Scientist: The target is Glutaredoxin-1 from Rhizophagus, with this sequence: MSQIKDRVEKLIQTNPVMMFSKSFCPYCKKAKATLKELNVEPGICELDEDSEGRAIQDYLKEKTSQNTVPNIFIKGQHVGGCDDLLAAKDNGSLSKMIAAL

The starting minibinder is: SEELARYYDVRRVARIIDRFIAGEIELDDLSDRDMKELLRYARAAYAEEEGEELEDPEELDRKLSRLLRESPDDARAWVRFILAEERARRAR

Folding the sequences together gives this model.
């Protein structure tokens, strides 16, 4: 638990945009494309390719109440999944979040 | 097409979507097989749209079986999104 928590928190803290993902998820790919369109390269952890992936996802559920990928953080703040990212883009708040980077 | 039929049962997927839109079934009525077929459909459609190569069909099946076993919340969320998009497409 504490090693998983430390790892996840370090990823969130050290990457201005951090995305927990699965490599075959179409909606993770959509989120990645959305960020690329805005010239943002997120830190990415592919949970399906990571030996600790299940433990990381369990911790993320405890931390955020979200048990799904994509699971996105910007400047340490939980944004949510693909739908949440797109909603933030559409209402202008995503541009504000990434402009302060 | 015959290449897509390697990845999912086209008629089964079409039937599931039709019944869902008609209100005859809900997400909770879907079997694991139905969920896997919808997920295969979405993966294939995305790969074709992006010009990506698909995994070997057996490898995709193993990944989806693992997803359903270990991360059912992901599987349900992705299937819900697939069905909502298909409903929206038909409403146009």
């Amino acid at each position: 638990m504490s090693q998983i928590k430390d790892r996840v928190e370090k990823l969130i803290q050290t990457n201005p945009v951090m995305m927990f993902s699965k490599s075959f998820c179409p909606y993770c790919k959509k989120a990645k494309a959305t960020l690329k369109e805005l010239n943002v390269e997120p830190g990415i952890c592919e949970l399906d390719e990571d030996s600790e992936g299940r433990a990381i996802q369990d911790y993320l559920k405890e931390k955020t109440s979200q048990n799904t990928v994509p699971n996105i953080f910007i400047k340490g703040q939980h944004v949510g999944g693909c739908d949440d990212l797109l909603a933030a883009k559409d209402n202008g708040s995503l541009s504000k979040m990434i402009a302060a980077l | 097409s015959e290449e897509l039929a390697r990845y999912y049962d086209v008629r089964r997927v079409a039937r599931i979507i039709d019944r869902f839109i008609a209100g005859e079934i809900e997400l909770d009525d879907l079997s694991d097989r139905d969920m896997k077929e919808l997920l295969r459909y979405a993966r294939a459609a995305y790969a074709e749209e992006e010009g990506e190569e698909l995994e070997d069909p057996e490898e995709l099946d193993r990944k989806l079986s693992r997803l359903l076993r270990e991360s059912p919340d992901d599987a349900r969320a992705w299937v819900r999104f697939i069905l909502a998009e298909e409903r929206a497409r038909r409403a146009r």

All structures and binding effects here are computed predictions, so experiments might show something different.

What does Asp74Arg, in the binder's fifth helix, do?

Colleague: Predicted binding is far weaker. Asp74 forms a salt bridge with target Lys22, hydrogen bonds to Gln57 and the Val69 backbone, and rests against Thr68. The mutant cannot be placed reliably on the target. A long, positive side chain probably suits the space beside Lys22 poorly.

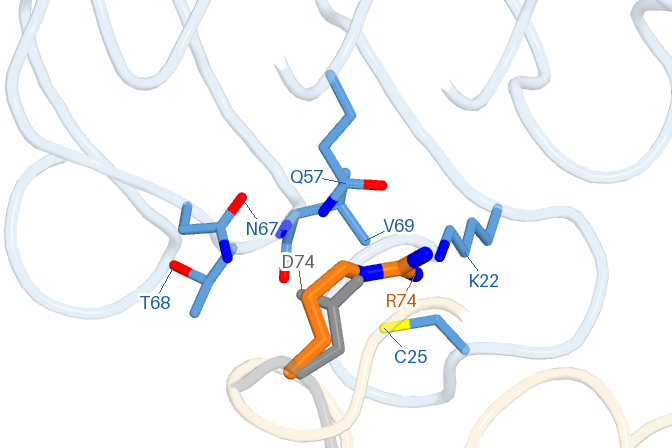
Asp74Arg overlaid on the earlier pose, with the old side chain gray, the new one orange, and target residues including Lys22, Gln57 and Val69 blue. Each close-up shows one of several predicted models, with close polar atoms joined by dashes; the text counts only contacts that most of the models share.

Scientist: What about Arg43Gln, in the third helix?

Colleague: It ranks higher and becomes the parent sequence. Arg43 puts a positive charge near target Lys29, while neutral glutamine only grazes Phe24, Pro26 and Lys29, so relief of repulsion is the likely benefit. Binder Ala77 and Ile82 also gain contact with target Thr68 and Tyr27, respectively, although binder Glu52 loses its salt bridge to Lys29.

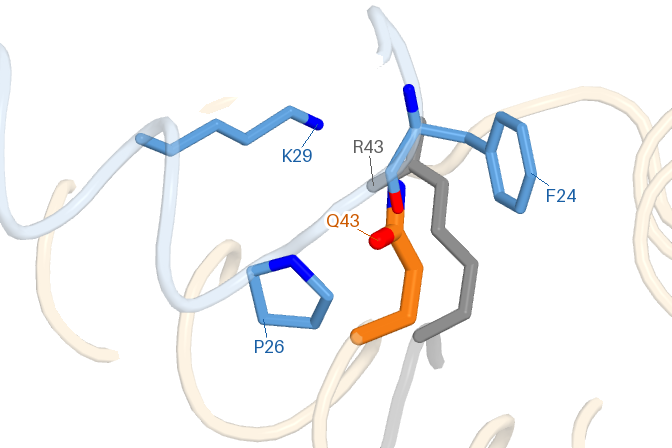
Arg43Gln beside target Phe24, Pro26 and Lys29.

Scientist: And Trp78Phe, in the fifth helix?

Colleague: Predicted affinity decreases sharply. Trp78 nestles against target Lys22, Phe24, Cys25, Tyr27 and Val69, and hydrogen bonds to the Val69 backbone. Phenylalanine is smaller and lacks the ring NH for that bond, which may be why no dependable binding arrangement emerges for this mutant.

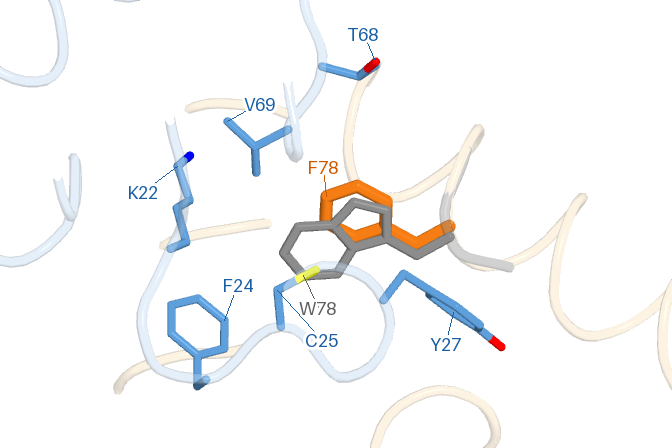
Trp78Phe overlaid on the earlier pose, with target Lys22, Phe24, Tyr27 and Val69.

Scientist: How does Trp78His compare?

Colleague: It also ranks far lower than the parent sequence, and its placement is uncertain. Histidine can donate a hydrogen bond, but its small, polar ring probably cannot replace tryptophan's broad contact with the target.

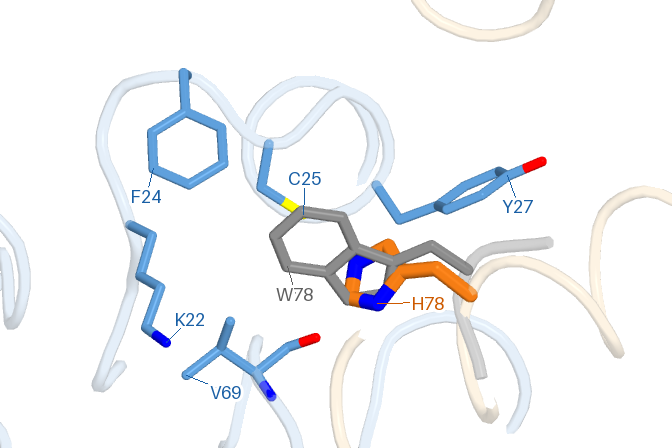
Trp78His among target Lys22, Phe24, Cys25, Tyr27 and Val69.

Scientist: What happens with Glu85Asp, further along that helix?

Colleague: Predicted binding is essentially unchanged, and the parent sequence keeps Glu85. The shorter aspartate gives up a salt bridge with target Lys30 and finds no lasting partner, while binder Gln43 settles against target Pro26. Either the bridge matters little or the new contact offsets its loss.

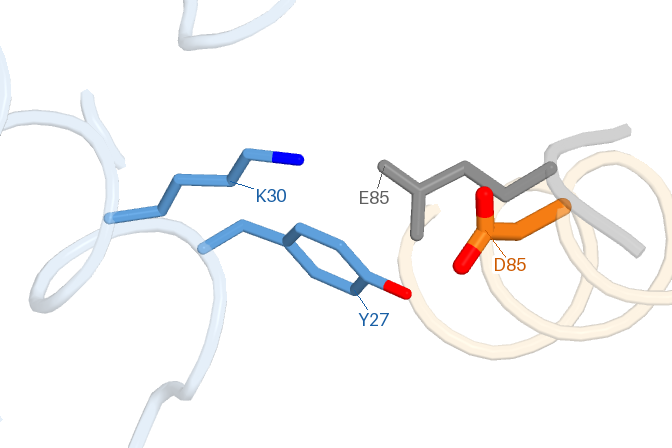
Glu85Asp with target Tyr27 and Lys30.

Scientist: What about Ser71Trp, in the loop between the fourth and fifth helices?

Colleague: Predicted affinity increases, so this mutation joins Arg43Gln in the parent sequence. Serine hydrogen bonds to target Lys22, whereas tryptophan lies against Lys22 and Asp48 and hydrogen bonds to Gln57. Binder Arg66 also gains a hydrogen bond to the target's Asp48 backbone. The large ring's coverage seems to outweigh the contacts lost between binder Phe81 and target Cys82, and between binder Ile82 and target Tyr27.

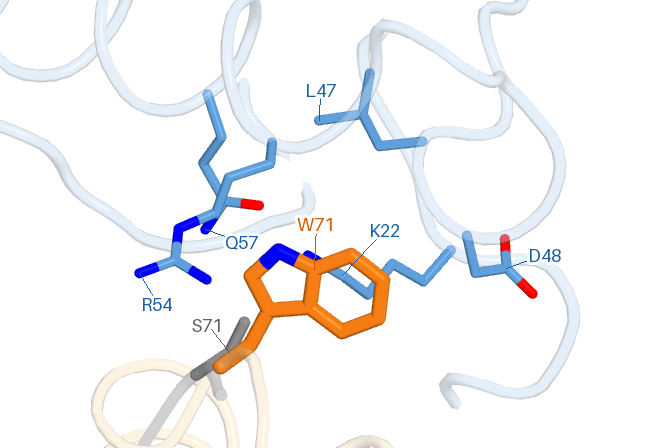
Ser71Trp with target Lys22, Asp48, Arg54 and Gln57.

Scientist: How does Lys63Ser, in the fourth helix, fare?

Colleague: This mutant ranks lower. Both side chains touch target Phe24, and the mutant even adds a salt bridge from binder Glu55 to target Lys29 and restores binder Ile82 against target Tyr27. The contacts do not explain the decline.

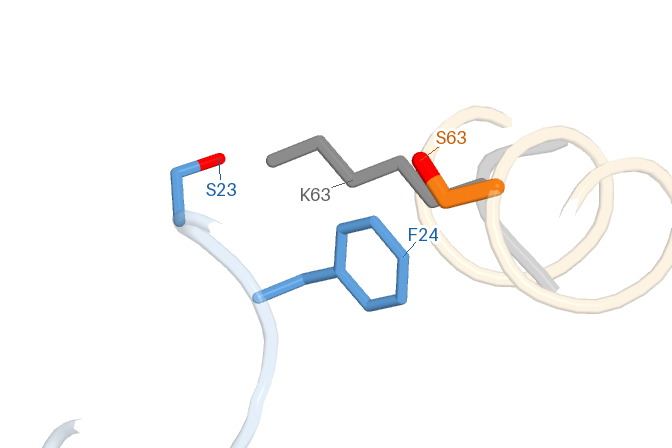
Lys63Ser beside target Ser23 and Phe24.

Scientist: And Leu67Met, one turn along?

Colleague: Predicted binding is greatly reduced. Methionine meets target Phe24, as leucine does. Binder Trp71 gains contact with target Arg54, but binder Arg66 loses its bond to the target's Asp48 backbone. Branched leucine may fit the aromatic ring better than flexible methionine, though the contacts hardly account for so large a drop.

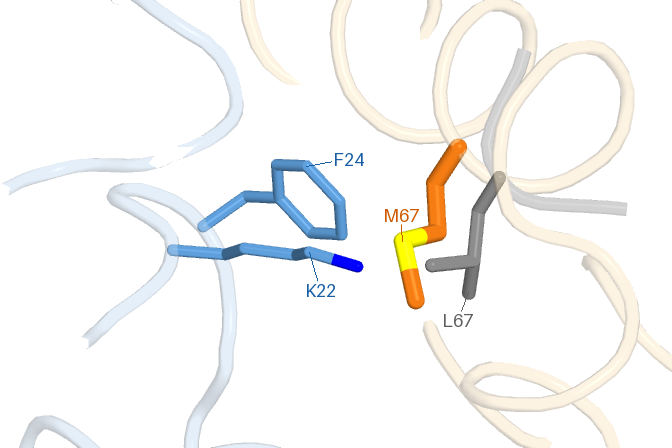
Leu67Met with target Lys22 and Phe24.

Scientist: What does Phe81Asn do in the fifth helix?

Colleague: Predicted binding is weaker. Phe81 leans on target Tyr27 and Asp83, while asparagine holds no stable contact. Binder Trp71 and the Glu70 backbone pick up interactions with target Arg54, but these apparently cannot make up for the missing aromatic surface.

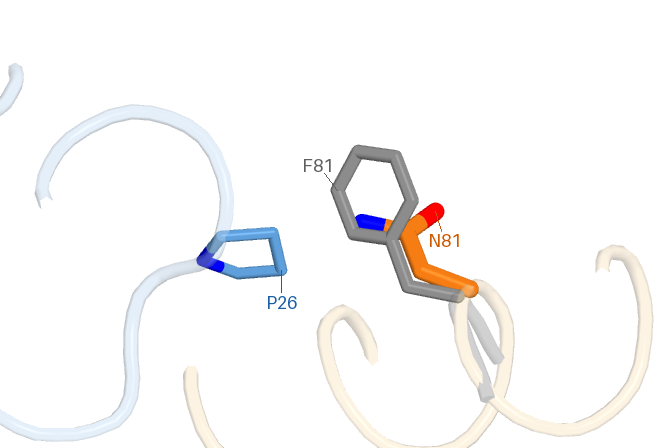
Phe81Asn near target Pro26, with the old binder overlaid on the new pose.

Scientist: What about Glu70Gln, in the fourth helix?

Colleague: Predicted affinity decreases. Glu70 only brushes target Arg54, while Gln70 makes a backbone hydrogen bond with it, and the binder shifts. Binder Leu60 reaches target Phe24, Lys63 pairs with target Glu49, and Trp71 meets target Gly53. However, binder Arg66, Trp71 and Asp73 lose their hydrogen bonds to target Asp48, Gln57 and Asn67, respectively. Those losses, or removing a negative charge near Arg54, may be responsible.

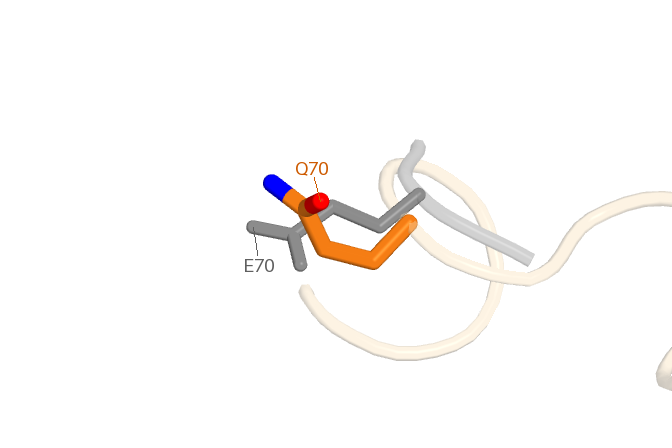
Glu70Gln with the old binder overlaid on the new pose and no target residue near enough to draw.

Scientist: How does Trp78Asn turn out?

Colleague: It ranks far lower. Asparagine makes only glancing contact with target Cys25 and Pro26, giving up tryptophan's extensive packing and its bond to the Val69 backbone. Binder Gln43 gains contact with target Lys29, as do binder Glu70 and Trp71 with target Arg54, but a small polar side chain probably leaves too much of this patch uncovered.

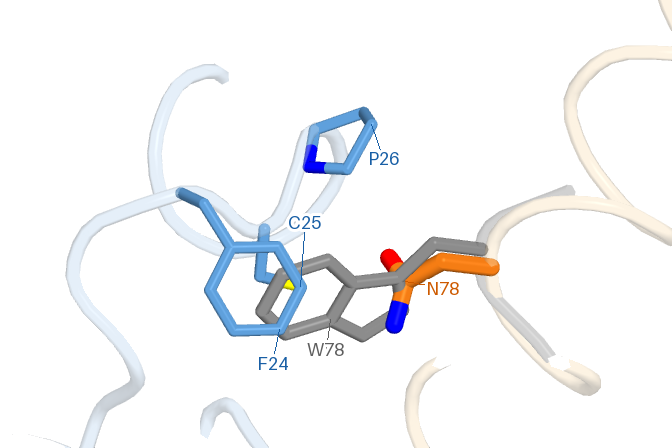
Trp78Asn near target Phe24, Cys25 and Pro26, with the old binder overlaid on the new pose.

Scientist: And Trp71Met, back in the loop?

Colleague: Predicted binding is much weaker. Methionine lies against target Arg54 and Gln57, without tryptophan's contacts with Lys22 and Asp48 or its hydrogen bond to Gln57. Binder Arg66 also loses its bond to target Asp48, though binder Ile82 regains target Tyr27. Hydrophobic character alone seems insufficient here.

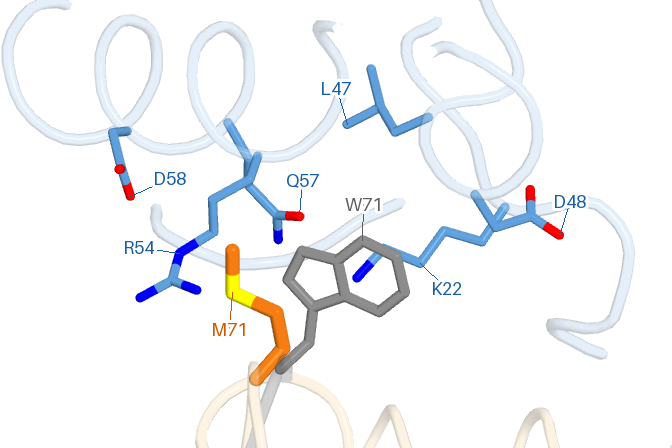
Trp71Met with target Lys22, Asp48, Arg54 and Gln57.

Scientist: What does Trp78Phe do in the current parent sequence?

Colleague: Predicted binding is improved, and the mutation is carried forward. Phe78 keeps contact with target Lys22, Phe24 and Cys25 and adds Pro26, leaving Tyr27 and Val69. The binder shifts, so its Glu50 gains a backbone hydrogen bond and its Glu52 a salt bridge with target Lys36, while its Leu60 reaches target Phe24. Hydrogen bonds from binder Arg66, Trp71 and Asp73 are lost.

The earlier Trp78Phe mutant, which ranks far below its own parent sequence, differs only in having Ser71. Trp71 plausibly supplies another anchor, letting the binder settle where the smaller ring fits.

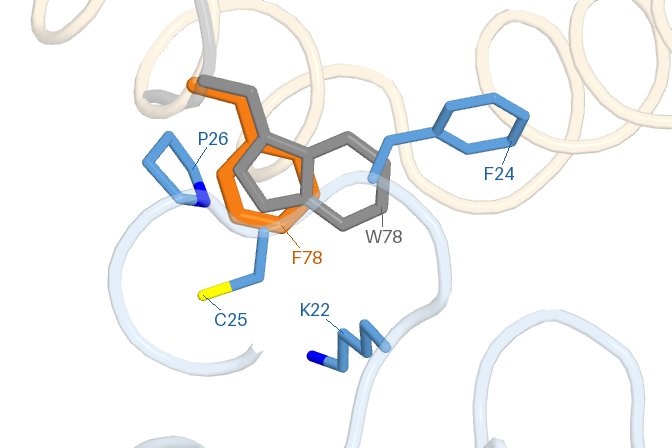
Trp78Phe near target Lys22, Phe24, Cys25 and Pro26, with the old binder overlaid on the new pose.

Scientist: What about Glu50Ala, in the third helix?

Colleague: It ranks about the same, so Glu50 stays. The backbone hydrogen bond with target Lys36 gives way to a faint touch, suggesting that neither that bond nor the glutamate side chain contributes much.

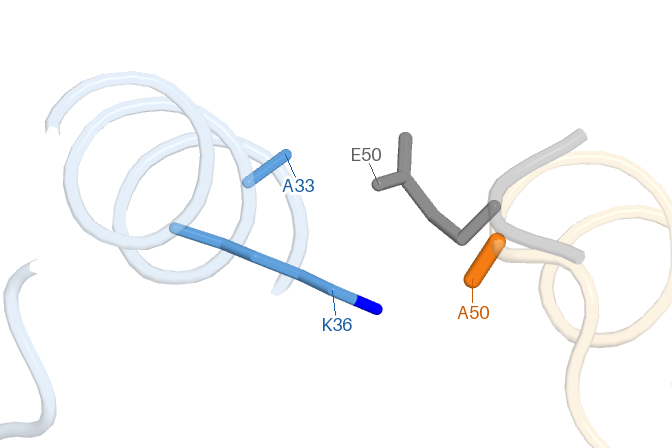
Glu50Ala beside target Ala33 and Lys36.

Scientist: How does Leu64Met, in the fourth helix, fare?

Colleague: Predicted affinity decreases steeply. Leu64 presses against target Phe24, which methionine scarcely reaches. Binder Glu50 and Glu52 also lose their links to target Lys36, and binder Lys63 its packing against target Glu49. Leucine's shape may hold the helix in a position that supports those other contacts.

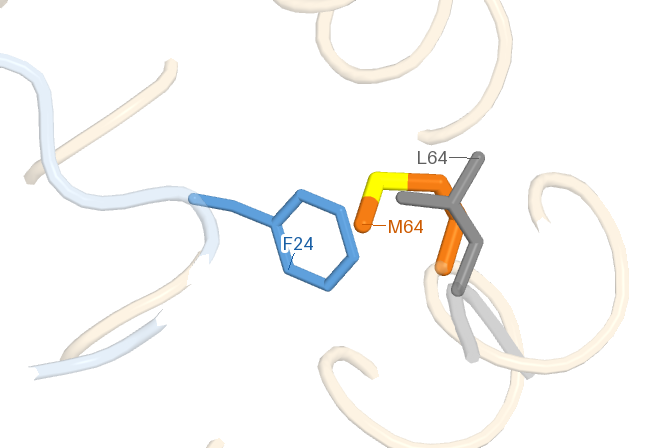
Leu64Met beside target Phe24.

Scientist: And Trp71Asn?

Colleague: Predicted binding is greatly reduced. In the parent sequence, Trp71 spans target Lys22, Asp48, Gly53, Arg54 and Gln57. With asparagine there is no trustworthy model of the complex, consistent with the large ring acting as an anchor.

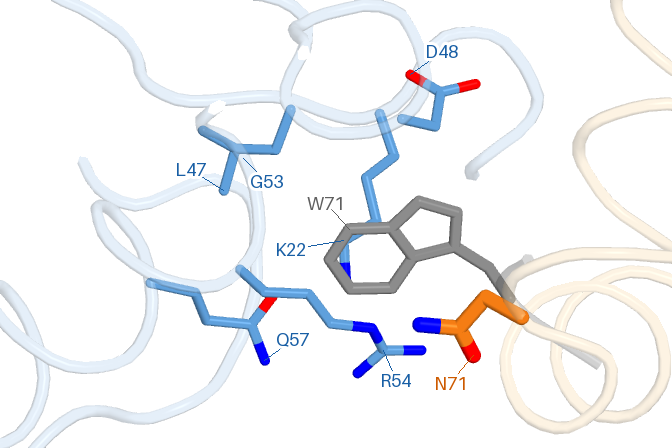
Trp71Asn overlaid on the earlier pose, with target Lys22, Asp48, Gly53, Arg54 and Gln57.

Scientist: Which design ranks highest overall?

Colleague: Arg43Gln+Ser71Trp+Trp78Phe, whose predicted binding is far stronger than the starting design's and whose interface is modelled with confidence. Its sequence is: SEELARYYDVRRVARIIDRFIAGEIELDDLSDRDMKELLRYAQAAYAEEEGEELEDPEELDRKLSRLLREWPDDARAFVRFILAEERARRAR

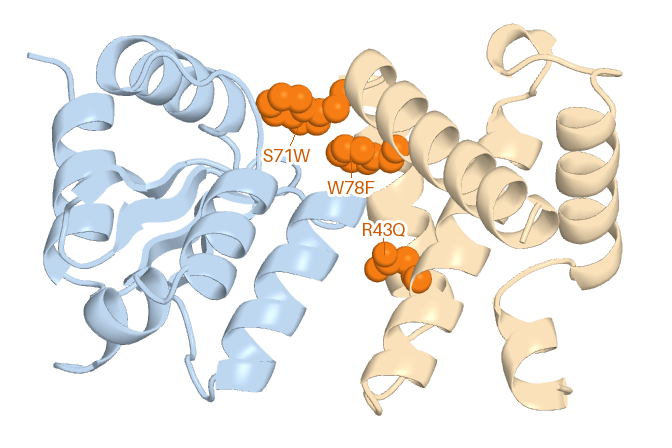
The whole final complex, with the target pale blue, the binder pale orange, and side chains that differ from the start as orange spheres.

Scientist: So what does this target want from a binder?

Colleague: The predictions favor hydrophobic packing around target Phe24, with leucine rather than methionine at binder positions 64 and 67. They also favor a set of aromatic side chains: binder Trp71 across the patch between target Lys22 and Arg54, Phe78 against target Phe24, Cys25 and Pro26, and Phe81 against target Pro26 and Tyr27. Position 78 depends on context, preferring tryptophan alongside Ser71 and phenylalanine alongside Trp71.

Around that core, the favored charges complement the target. Binder Asp74 pairs with target Lys22, Lys63 pairs with target Glu49 in the final model, and neutral Gln43 sits beside target Lys29. Glutamate is preferred to glutamine at binder position 70, while positions 50 and 85 tolerate the mutations tried.

The predictions argue against arginine facing target Lys22 or Lys29, small polar replacements for the aromatic residues, methionine at binder position 71, and shortening binder Lys63 to serine.